The target was a DUF370 domain-containing protein from Bacillales, and the binder was a nanobody (VHH) of 121 residues.

Target sequence, possibly one domain of the protein: MYVDVGFSNYVEANKIVTISRPDSSPIRRMAQKAKEEGRYIDLTQGKKTRSVIVSSDQKGTIIIGSAVQTSTIISRLDRARAKYDSASIGEIKTLELIGEGSSEQ

Starting nanobody: QVQLQESGGGLEQPGGSLRLSCATSGVSLDRALMGWYRQAPGKQRELVATFLSPRFTDYADFVEGRFTISRDNAKNTVYLQMNGLRPEDTAVYYCHANFLSVRRGRILDYWGQGTQVTVSS

The site comprised the target's strand from Val17 to Ile19, neighbouring strand residues including Val54 and Thr61, and helices bearing Pro26 to Ala34 and Ile74 to Arg81. Both chains were numbered sequentially, without an antibody numbering scheme. All structures and changes in binding were computed predictions, not measurements. Each design was made from, and compared with, the best so far, termed the parent.

## Design 1

Given R31T/R55G, the model expected diminished binding. The binder's Arg31, in CDR1, had rested against the target's Asn14 and hydrogen-bonded to the backbone of Asn14 and Ile16, whereas the shorter threonine only grazed Val17. Position 55, in CDR2, made marginal contact before and after. The lost CDR1 contacts were a plausible cause, although neither mutation was tested alone. The starting nanobody remained the parent.

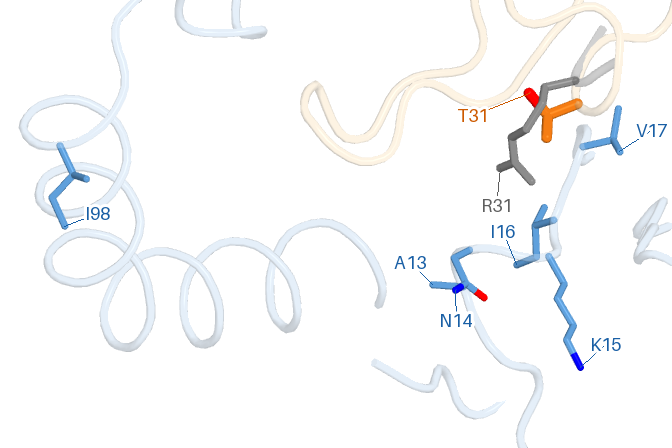
R31T beside target residues Asn14, Ile16 and Val17, with the old side chain in gray, the new one in orange and the target's residues in blue. Dashes in these pictures mark polar contacts in a single prediction; the text counts only contacts that most of the models share.

## Design 2

The R31M/V102I variant was predicted to bind better. Met31 also gave up the arginine's hydrogen bonds, but lay against the target's Lys15 and Val17. In CDR3, Ile102 kept a backbone hydrogen bond to the target's Arg81 and additionally reached Ala13. Added nonpolar contact at either position could have explained the gain, and both mutations were carried forward.

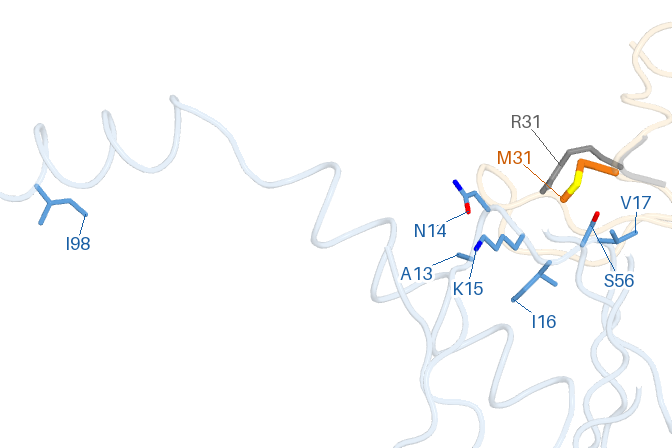
R31M with target residues Asn14, Lys15, Ile16 and Val17.

## Design 3

For G105A, computed binding improved relative to the parent. Gly105, in CDR3, had only brushed the target's Ile74 and Asp78. Alanine settled against Asp78, and the binder's Ile102 gained contact with the target's Asn14. The added methyl group may have filled a small gap or restrained the loop. This design became the parent.

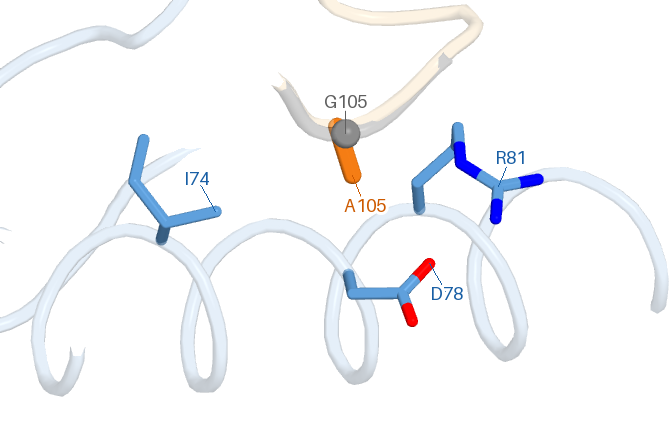
G105A with target residues Ile74, Asp78 and Arg81.

## Design 4

With R55S, predicted affinity stayed about level. Arg55 had no persistent target contact in this parent, and serine scarcely reached the target's Arg39, so there was apparently little to gain or lose. The mutation was not retained.

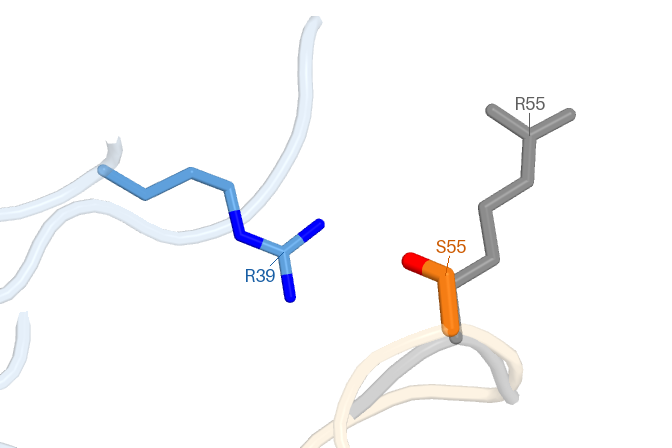
R55S near the target's Arg39.

## Design 5

F56E/L100F was modelled as a large impairment. The binder's Phe56 had nestled among the target's Met30, Lys33, Ala34 and Thr61. Glutamate exchanged that packing for a salt bridge to Arg39, while approaching the like-charged Glu37. Phe100, in CDR3, preserved the leucine's contacts, but the pose shifted, separating the binder's Leu47 from the target's Pro26 and its Leu52 from the target's Val54 and Thr61. Loss of the aromatic ring at 56 probably contributed, and new contacts elsewhere did not compensate. The parent was kept.

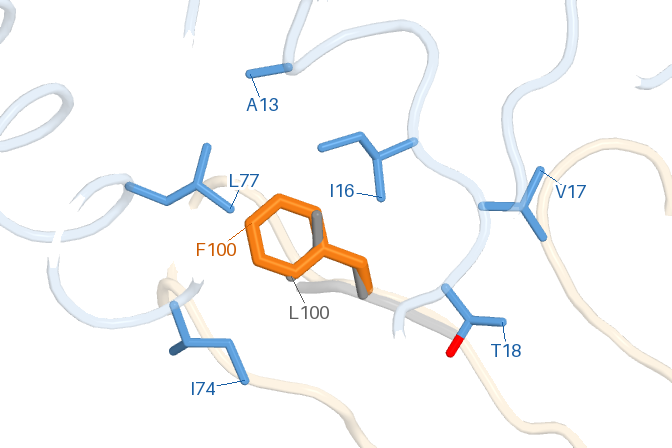
L100F among target residues Ile16, Val17, Ile74 and Leu77.

## Design 6

Given L33I/F56L, the model expected greatly diminished binding. It could no longer place the nanobody reliably, so the new contacts were unknown. In the parent, Leu33 had met the target's Thr18 and Met30, and Phe56 had also covered Met30. Both replacements were hydrophobic, suggesting that shape mattered at one or both positions. Neither was adopted.

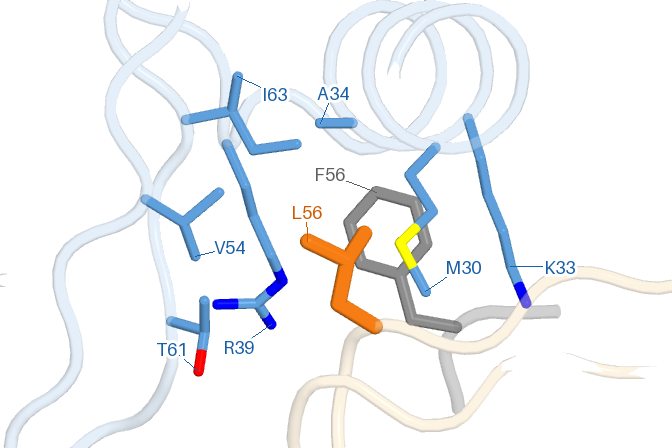
F56L with target residues Met30, Lys33, Ala34 and Thr61.

## Design 7

The L52Q/Y59D variant was predicted to bind far worse. No dependable binding orientation emerged. In the parent's CDR2, Leu52 had contacted the target's Val17, Met30, Val54 and Thr61, while the backbone of Tyr59 had hydrogen-bonded to the target's Arg29. These contacts alone could not show which mutation was responsible, and the pair was discarded.

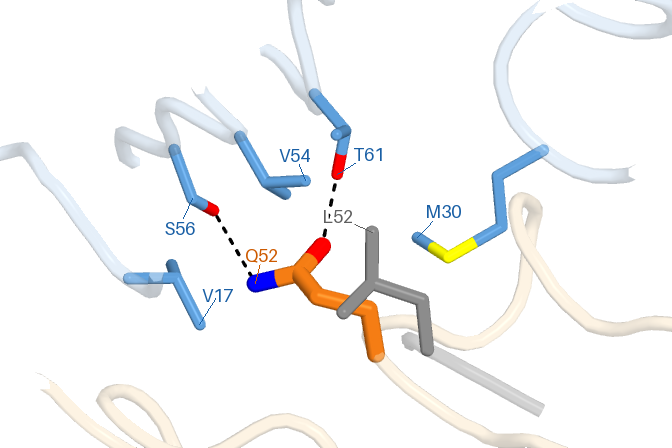
L52Q with target residues Val17, Met30, Val54 and Thr61.

## Design 8

For A32Q/D58W, computed binding was much weaker than the parent's. Position 32 stayed at the fringe of the target's Val17. Trp58 still leaned on the target's Arg29 but could not form the aspartate's salt bridge. Backbone hydrogen bonds from the binder's Thr57 and Tyr59 to the target's Lys33 and Arg29 also disappeared, as did contact between the binder's Leu33 and the target's Met30. The bulky, neutral ring may have unseated this stretch of CDR2. The parent stood.

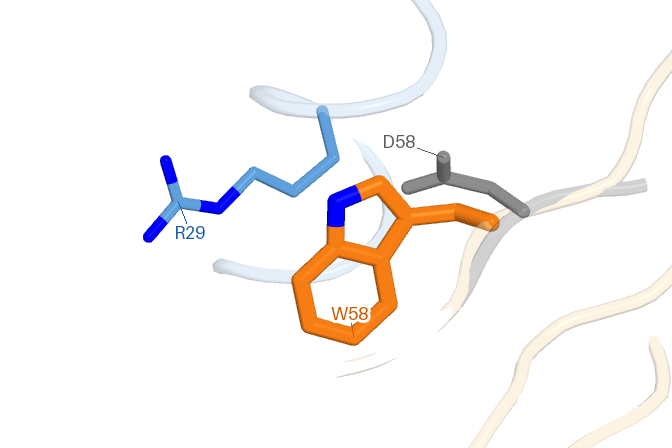
D58W beside the target's Arg29.

## Design 9

With F99Y, predicted affinity was essentially unchanged. Either ring at this CDR3 position only skimmed the target's Val17 and Thr18, and the added hydroxyl found no evident partner on the target. Phe99 was retained.

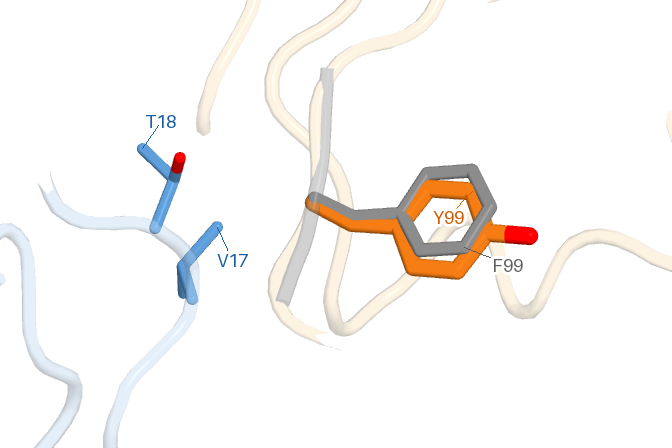
F99Y near target residues Val17 and Thr18.

## Design 10

F99I/L100Y amounted to a severe predicted loss. Ile99 remained peripheral. Tyr100, like leucine, contacted the target's Ile16 and Leu77 and shared a backbone-to-backbone hydrogen bond with Val17, while the binder's Ile102 gained contact with the target's Met1. The contacts did not explain the result. As in design 5, an aromatic residue at 100 accompanied a large loss, but again alongside another mutation. Neither change was kept.

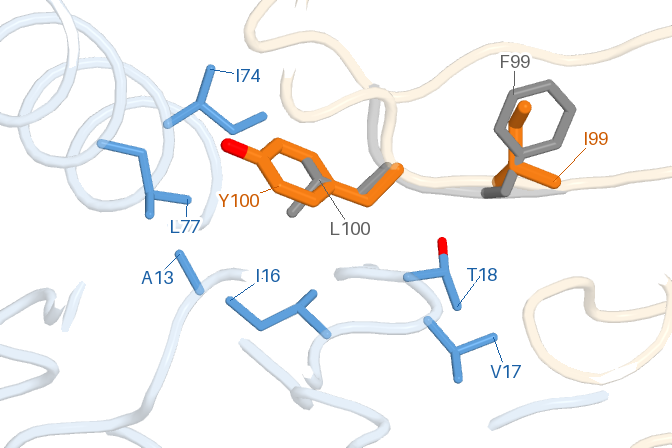
F99I/L100Y with target residues Ile16, Val17, Thr18 and Leu77.

## Design 11

Given A105I, the model expected roughly unaltered binding. Isoleucine extended the alanine's contact with the target's Asp78 to Leu77 and Arg81. However, the binder's Ile102 lost the target's Asn14, and its Arg55 came near the target's similarly charged Arg39. These effects may have cancelled, and Ala105 stayed.

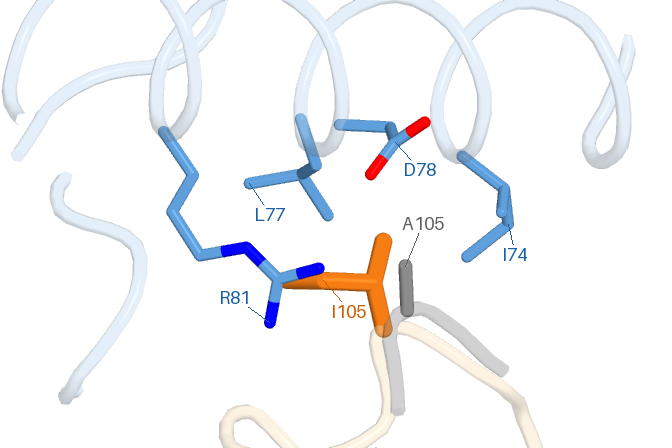
A105I with target residues Ile74, Leu77, Asp78 and Arg81.

## Design 12

The L33K variant was predicted to bind much more weakly. The model found no convincing arrangement of the complex. Leu33 had lain against the target's Thr18 and Met30, where a lysine would probably have had to shed water without an acidic partner. The mutation was rejected.

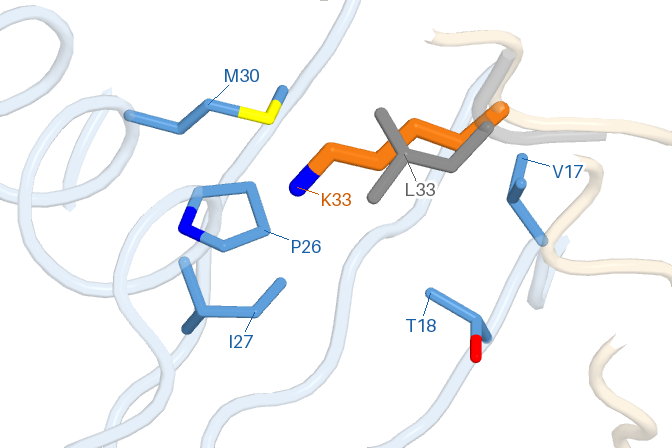
L33K laid onto the parent's pose, with target residues Thr18, Pro26, Ile27 and Met30.

## Design 13

For L52V/L100E, computed binding fell far below the parent's. The pose was too uncertain to assign contacts. Valine shortened a side chain that had reached the target's Val54 and Thr61, while glutamate put a charge where Leu100 had met the target's nonpolar Ile16 and Leu77. Either could have been damaging, and the parent was unchanged.

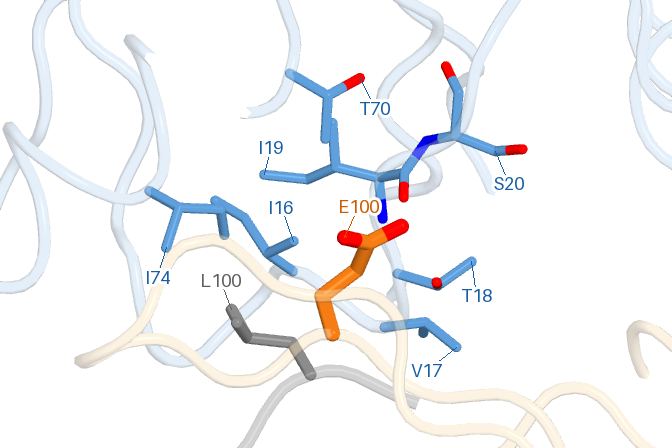
L100E laid onto the parent's pose, with target residues Ile16 to Ser20, Thr70 and Ile74.

## Design 14

With Y59I/N98D, predicted affinity dropped sharply. Ile59 kept the backbone hydrogen bond to the target's Arg29. In CDR3, Asp98 replaced the asparagine's hydrogen bond to the target's Thr18 with a salt bridge to Arg21. The pose shifted and, although other contacts formed, the binder's Met31 left the target's Lys15 and Val17, and its Leu33 left the target's Met30. The new charge pair may have favored a poorer overall fit. Both mutations were dropped.

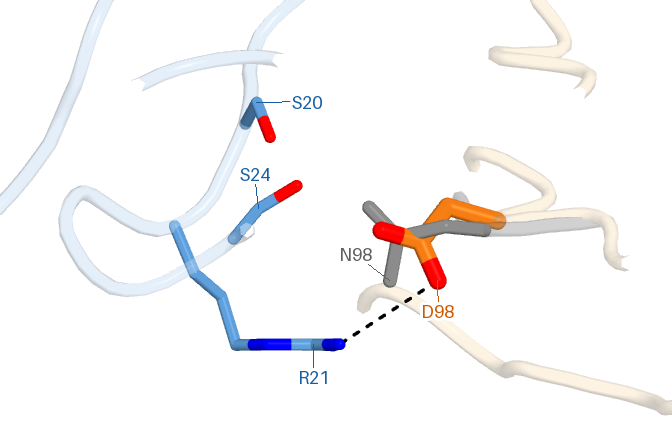
N98D with the parent laid onto the new pose, near target residues Ser20, Arg21 and Ser24.

## Design 15

L52Q alone made little predicted difference. Glutamine kept contact with the target's Val17 and Thr61, lost Met30 and Val54, and hydrogen-bonded to Ser56 and Thr61. The binder's Ser53 also bonded to that threonine, while its Phe56 lost the target's Lys33. Polar bonds apparently compensated for lost packing, which implicated Y59D, alone or in combination, in the loss in design 7. Leu52 was retained.

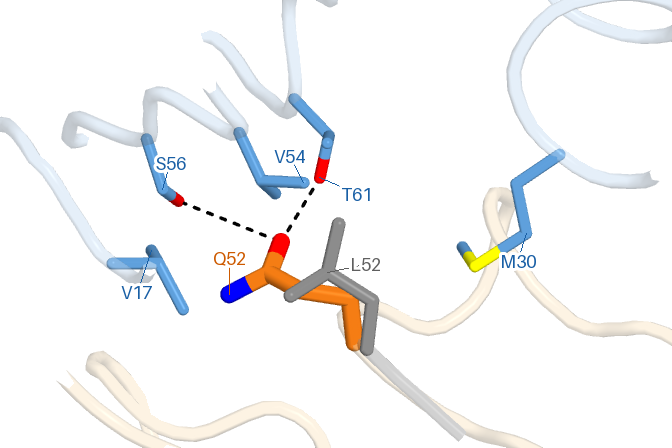
L52Q with target residues Val17, Met30, Val54, Ser56 and Thr61.

## Design 16

Given S28D/L33M, the model expected improved binding. Neither serine nor aspartate at 28 made a lasting target contact. Met33 kept the target's Thr18 and exchanged Met30 for Pro26 and Ile27, while the binder's Thr50 took up contact with that methionine. The longer, unbranched side chain plausibly fitted this helix better, although an indirect contribution from Asp28 could not be excluded. Both mutations entered the new parent.

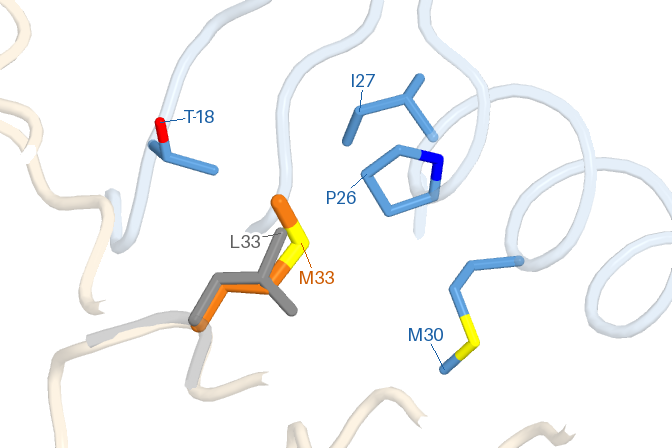
L33M with target residues Thr18, Pro26, Ile27 and Met30.

## Design 17

The D58Y/N98S variant was predicted to bind far worse. It could not be positioned with confidence. Tyrosine removed the charge that had paired Asp58 with the target's Arg29, and serine may have been too short to reproduce the bond from Asn98 to the target's Thr18. Their effects could not be separated, and neither was kept.

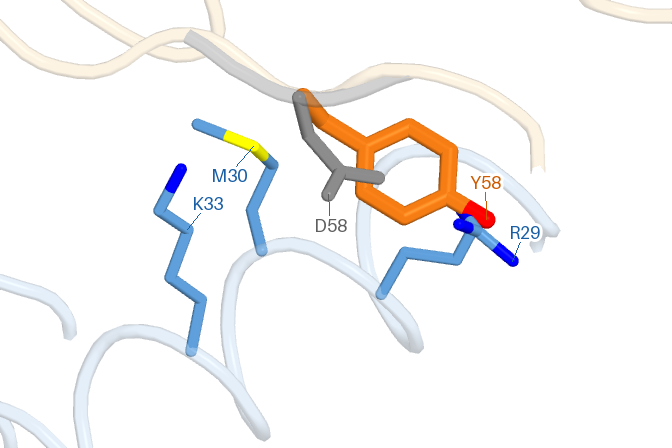
D58Y laid onto the parent's pose, with target residues Arg29, Met30 and Lys33.

## The final design and the target's preferences

Design 16 was the best overall. It carried S28D/R31M/L33M/V102I/G105A, had a confidently modelled interface, and was predicted to bind far better than the starting nanobody.

Final sequence: QVQLQESGGGLEQPGGSLRLSCATSGVDLDMAMMGWYRQAPGKQRELVATFLSPRFTDYADFVEGRFTISRDNAKNTVYLQMNGLRPEDTAVYYCHANFLSIRRARILDYWGQGTQVTVSS

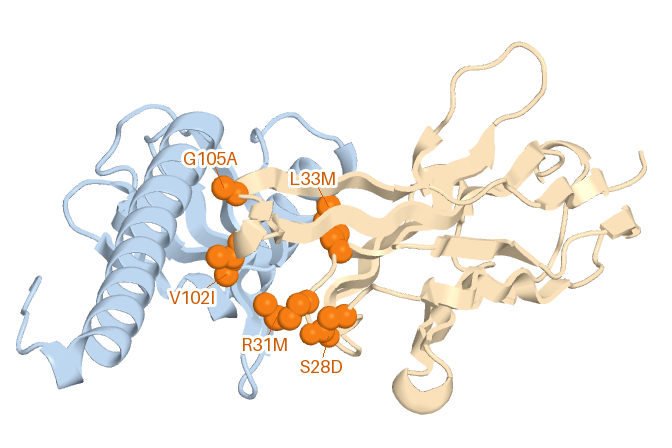
The final complex, with the target in pale blue, the binder in pale orange and side chains that differ from the start as orange spheres.

The predictions favored a largely hydrophobic interface held in register by polar bonds. The binder's Phe56 covered the target's Met30 and Ala34, its Leu100 met Ile16 and Leu77, and its unmutated Leu47 and Ile107 added packing. Its Asp58 and Asp61 paired with the target's Arg29, its Asn98 bonded to Thr18, and its backbone supplied further bonds, notably at 57, 59, 100 and 102. Predicted gains accompanied modest nonpolar changes around this core: methionine at 31 and 33, isoleucine at 102 and alanine at 105, of which only the last was tested alone. Position 52 accepted leucine or a hydrogen-bonding glutamine, while Ser55, Tyr99 and Ile105 offered no clear advantage.

The predictions argued most directly against lysine at binder position 33. On the weaker evidence of paired mutations, they also favored keeping the aromatic ring at 56, the small acid at 58, tyrosine at 59 and the neutral amide at 98, and avoiding aromatic or acidic replacements for leucine at 100.